# Nanobody side chains at the RNF149 PA domain interface

The target was the PA domain of the human E3 ubiquitin-protein ligase RNF149.

Target sequence: SSPKEGAHGLVGVPWAPGGDLEGCAPDTRFFVPEPGGRGAAPWVALVARGGCTFKDKVLVAARRNASAVVLYNEERYGNITLPMSHAGTGNIVVIMISYPKGREILELV

Starting nanobody, numbered sequentially rather than by an antibody scheme: QLQLVESGGGLVQAGGSMRLSCAASRNIRYYLIGWHRQAPGKQRELVAKILRRLIEYADSVKGRFTISRDNTKNTVYLQMNSLKVEDTAVYYCAAHDFSGSTTYWGQGTQVTVSS

All structures and changes in binding described here were predicted by computation, and none was measured.

## The binder's CDR3 and CDR1 loops

The first step was G100H in the binder's CDR3. The starting design could not be placed reliably on the target, so G100 had no assignable contacts. The variant was predicted to bind worse and was dropped. It also lacked a settled pose, leaving no structural explanation.

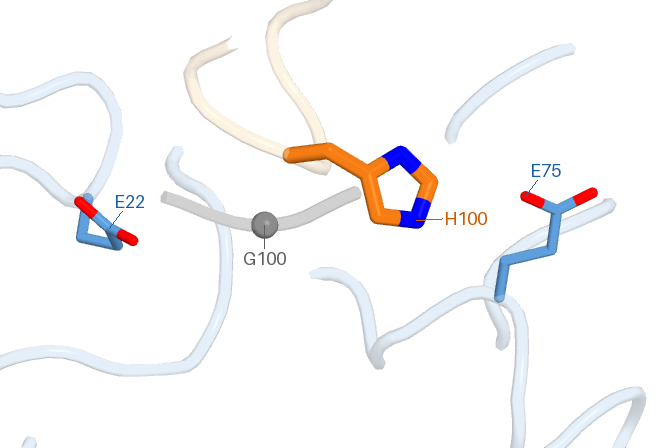
The binder's G100H swap is shown with target E22 and E75, with the old side chain in gray, the new one in orange and target residues in blue. Throughout, dashed lines are the polar contacts of just the one model drawn; the description keeps to bonds found in a majority of the models.

H96Y, also in CDR3, was made on the starting design, where the partners of H96 were unknown. Predicted binding was worse, and histidine stayed. With the complex still uncertain, the larger ring could not be linked to any particular clash.

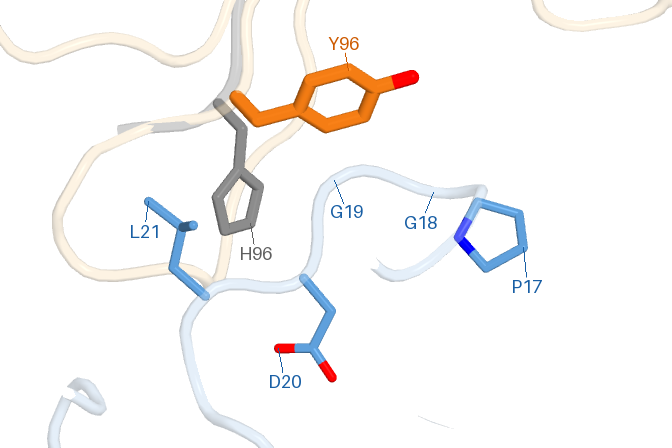
The binder's H96Y swap is shown with target P17, G18, G19, D20 and L21.

In CDR1, R29D reversed the charge of a residue whose contacts were likewise undefined. This design was predicted to bind worse than the start, so arginine was retained. A positive charge may have been useful here, but neither model was reliable enough to show why.

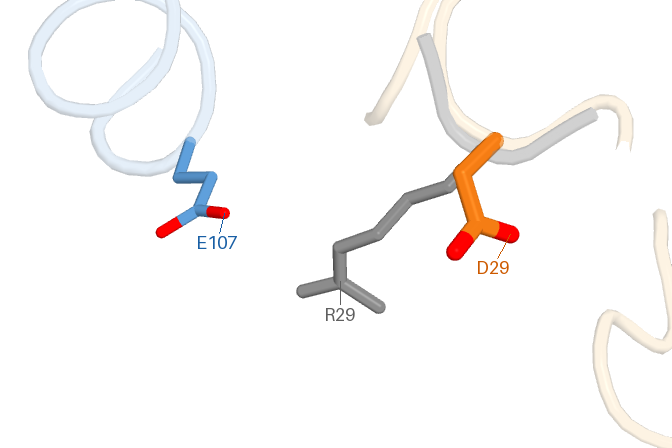
The binder's R29D swap is shown with target E107.

## Around target W15 and E75

The next step, E56D, shortened an acidic CDR2 side chain that had no established partner. The variant was predicted to bind better and became the best design so far. A credible pose now emerged, with binder D56 resting against W15 on a target strand. Since the charge was unchanged, the shorter, less flexible side chain may have fitted more easily in this background.

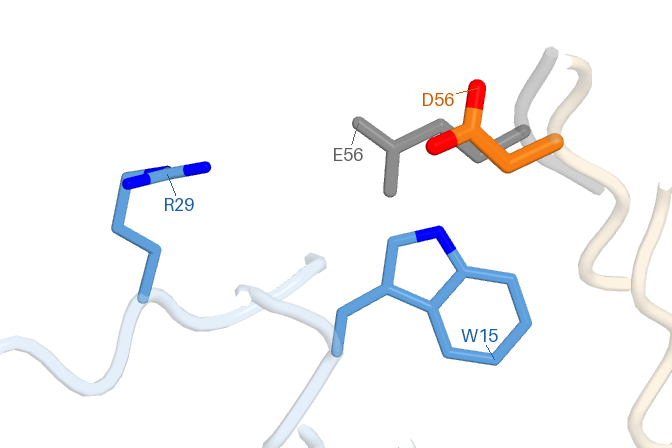
The binder's E56D swap is shown with the target's W15 and R29.

S99G removed a CDR3 side chain from a position that only grazed target E22, A48, R49, Y72 and Y99. Better binding was predicted, and the swap was carried forward. G99 formed a main-chain hydrogen bond with the backbone of target E75. Glycine's small size and conformational freedom probably let the two backbones approach each other.

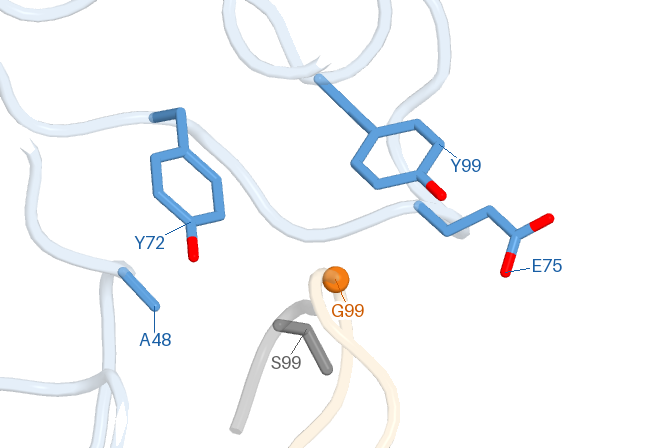
The binder's S99G swap is shown with target A48, Y72, E75 and Y99.

## The target's helices and the surface beside them

R29N and F98W were then made together. Binder R29 had formed a salt bridge with target E107. Binder F98 had nestled among target L21, L46, Y72 and the helical residues Y99, G102, R103 and L106, while its backbone hydrogen-bonded to Y72. The pair was predicted to bind far worse and was discarded. No dependable pose remained. Losing the salt bridge, crowding the site with a larger ring, or both could have been responsible.

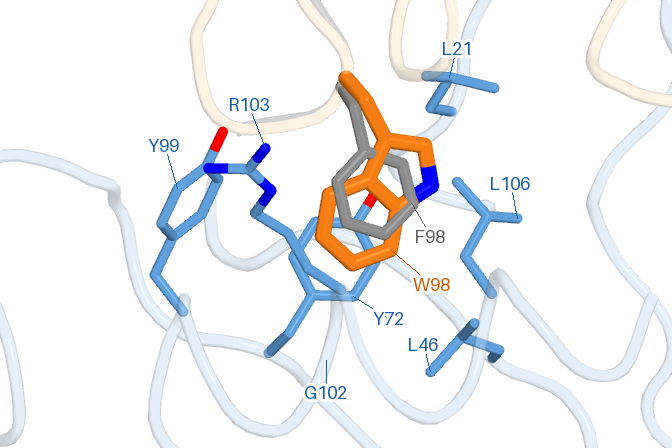
The binder's F98W swap is shown with target L21, L46, Y72, Y99, G102, R103 and L106.

D97P replaced a CDR3 aspartate that lay close to another negative charge, target E75. The resulting design was predicted to bind better and was kept. P97 made only marginal contact with E75, so relief of charge repulsion was a likelier cause than new packing. Proline may also have stiffened the loop in a useful shape.

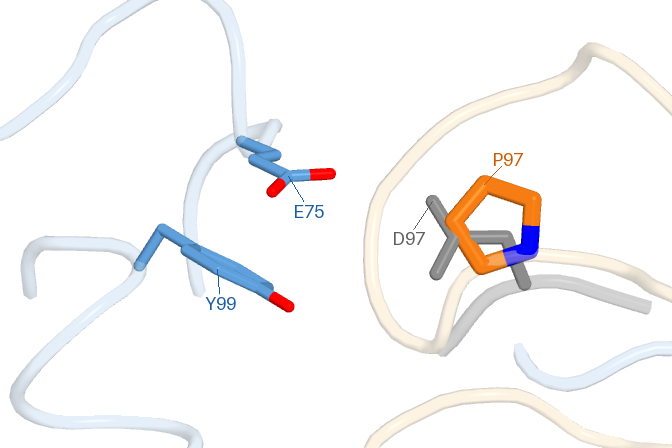
The binder's D97P swap is shown with target E75 and Y99.

## CDR1 and the CDR2 face

I33V trimmed a methyl group from a CDR1 residue with no persistent target contact. Predicted binding was essentially unchanged, and isoleucine stayed. V33 did not engage the target either. Elsewhere, binder R26 gained a salt bridge with target E75, while binder L51 lost contact with target L21 and L106, and binder L54 with target V13. These indirect changes may have offset one another.

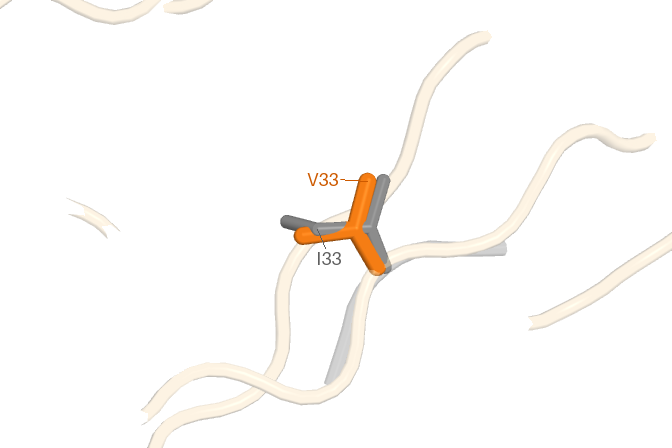
The binder's I33V swap is shown, with no target residue near enough to draw.

D56E restored the original glutamate at a position that by now only brushed target W15 and P17. The variant was predicted to bind about as well as the best design so far, which kept D56. E56 lay against target W15 and hydrogen-bonded to it, but binder K49 lost its hydrogen bond to the target A16 backbone, and binder L51 lost contact with W15. Aspartate's earlier advantage therefore seemed to depend on the rest of the binder.

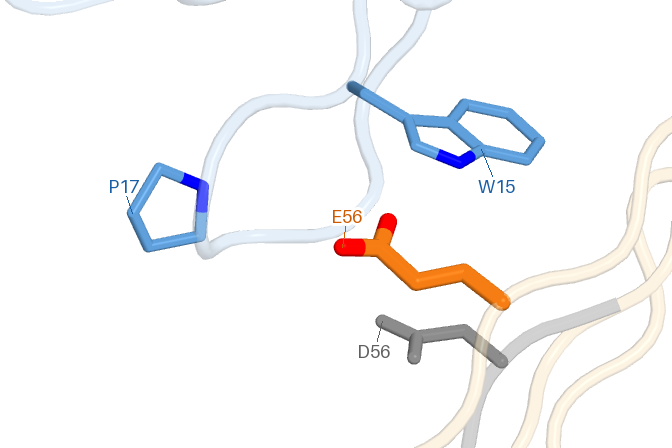
The binder's D56E swap is shown with target W15 and P17.

R52L changed a CDR2 arginine that lay against target L106 and E107 and formed a salt bridge with the latter. The leucine variant was predicted to bind better and became the best design so far. L52 kept both packing contacts, and neighboring binder R53 gained a hydrogen bond to the E107 backbone. A compact nonpolar side chain apparently suited this end of the helix, and together with the new bond it may have outweighed the lost charge pair.

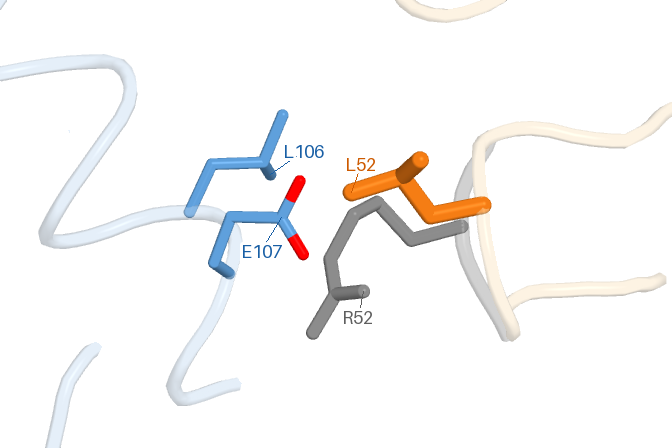
The binder's R52L swap is shown with target L106 and E107.

## The target's P17 to E22 loop and nearby helices

H96N put a smaller amide in place of a CDR3 ring that leaned on target L21. Binding was predicted to be worse, and the swap was dropped. N96 held no lasting target contact, and binder L32 also lost L21. Binder Y30 shifted its packing from target E107 to L106, binder R53 traded its bond to the E107 backbone for contact with target V109, and binder R26 paired with target E75. The gains apparently did not make up for the losses around L21 and E107.

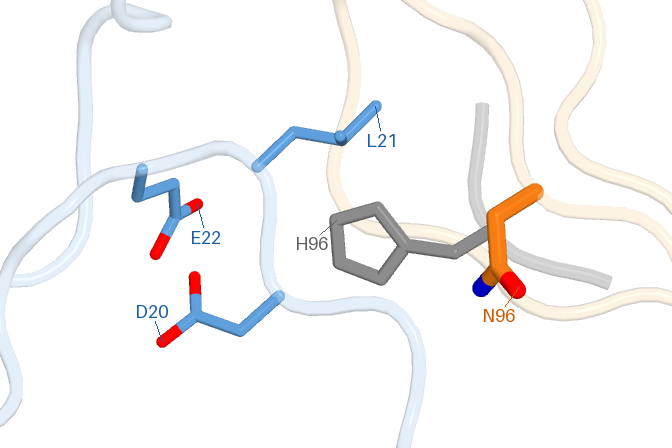
The binder's H96N swap is shown with target D20, L21 and E22.

The next step combined Y30Q in CDR1 with G99K in CDR3. Y30 had lain against target R103 and E107 and hydrogen-bonded to E107, while G99 had supplied the backbone bond to target E75. Far worse binding was predicted, and neither swap was retained. The binder could no longer be placed with confidence. Loss of aromatic packing and a long side chain at a close backbone contact were both plausible causes, and they could not be separated.

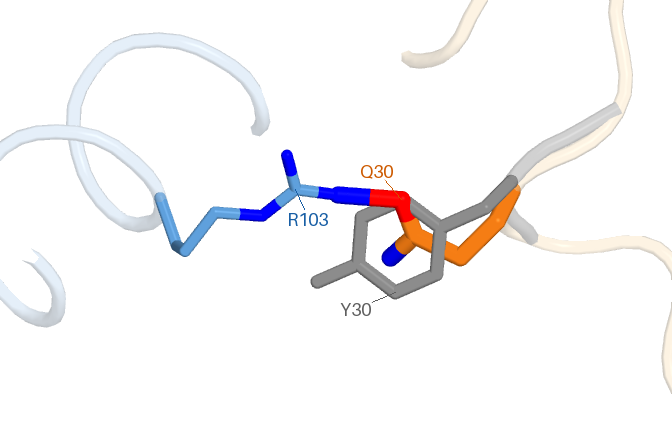
The binder's Y30Q swap is shown with target R103, with the old binder laid onto the new pose.

F98M and G100N were introduced together in CDR3. F98 had occupied the largely hydrophobic site bounded by target L21, Y72 and the helix carrying L106, whereas G100 had only skimmed target E22. This design was predicted to bind slightly better, and both swaps were kept. M98 still touched target L21, Y72, Y99, R103 and L106, but lacked the L46 and G102 contacts and the backbone bond to Y72. N100 remained at the fringe of E22.

Elsewhere, binder H96 gained contact with target D20, binder S101 met target E22, and binder K49 exchanged a hydrogen bond to the target backbone at A16 for one at G18. A closer fit along this loop may have explained the small gain, which could not be assigned to either swap alone.

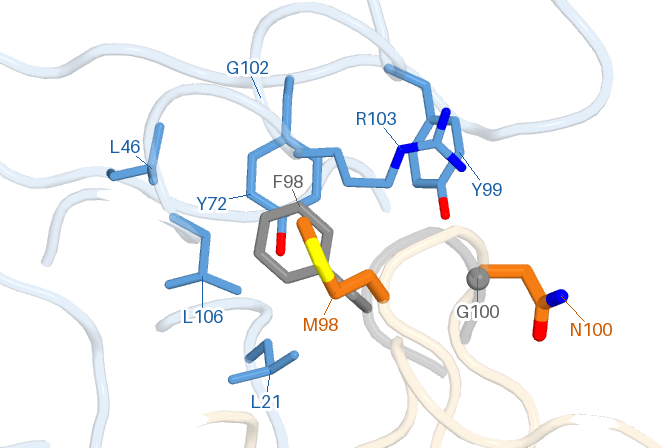
The binder's F98M and G100N swaps are shown with target L21, L46, Y72, Y99, G102, R103 and L106.

H96R replaced a histidine that now touched target D20 and L21 and hydrogen-bonded to target E22. The arginine variant was predicted to bind worse and was set aside. R96 kept the L21 contact and formed a salt bridge with E22, but no longer touched D20, and binder L32 lost target G19 and L21. Binder K49 switched a bond from the backbone of target W15 to that of A16, while binder L46 and L54 reached target P17 and V13, respectively. The longer side chain probably disturbed the loop's packing more than the charge pair could repay.

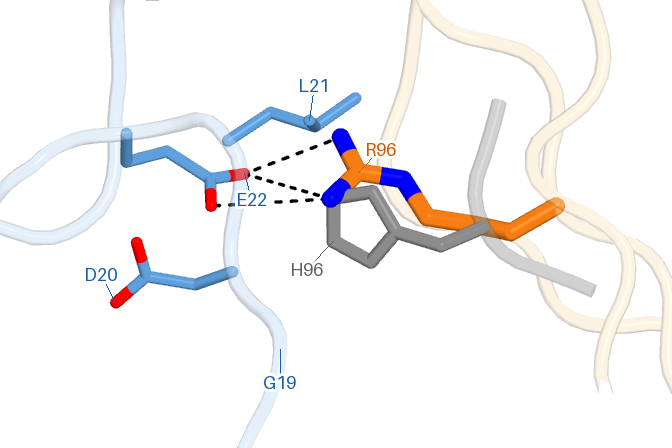
The binder's H96R swap is shown with target G19, D20, L21 and E22.

## The interface as a whole

The best design overall carried R52L, E56D, D97P, F98M, S99G and G100N. It was predicted to bind far better than the start, with moderate confidence in the modelled interface.

Final sequence: QLQLVESGGGLVQAGGSMRLSCAASRNIRYYLIGWHRQAPGKQRELVAKILLRLIDYADSVKGRFTISRDNTKNTVYLQMNSLKVEDTAVYYCAAHPMGNSTTYWGQGTQVTVSS

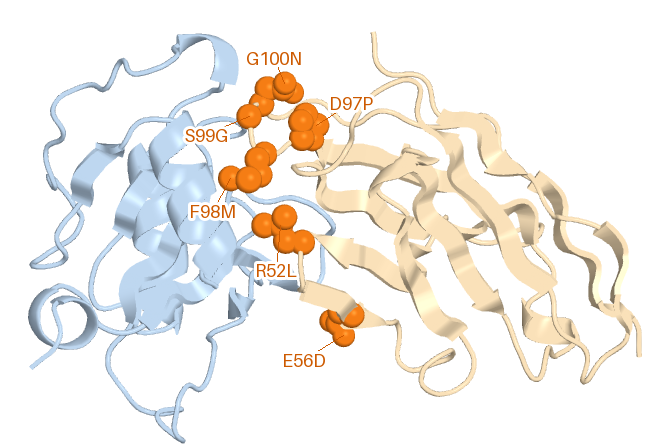
The whole final complex is shown with the target in pale blue, the binder in pale orange and the side chains that differ from the start as orange spheres.

The predictions favored nonpolar coverage of target W15, L21 and L106, supplied by binder L32, L51, L52, L54 and M98. Position 98 accommodated methionine or phenylalanine. Polar contacts surrounded this packing: binder R29, Y30 and R53 engaged target E107, and binder K49 bonded to the target backbone at W15 and G18. Beside W15, either acidic residue served at binder position 56 once CDR3 had changed.

In CDR3, the predictions favored histidine at 96 over tyrosine, asparagine or arginine, an uncharged proline at 97, and glycine at 99 for a close backbone approach. They argued against aspartate at binder 29 or 97, each near a target glutamate, and against the combinations R29N with F98W and Y30Q with G99K. A salt bridge alone was a poor guide, since at both 52 and 96 the preferred residue packed against the target without one.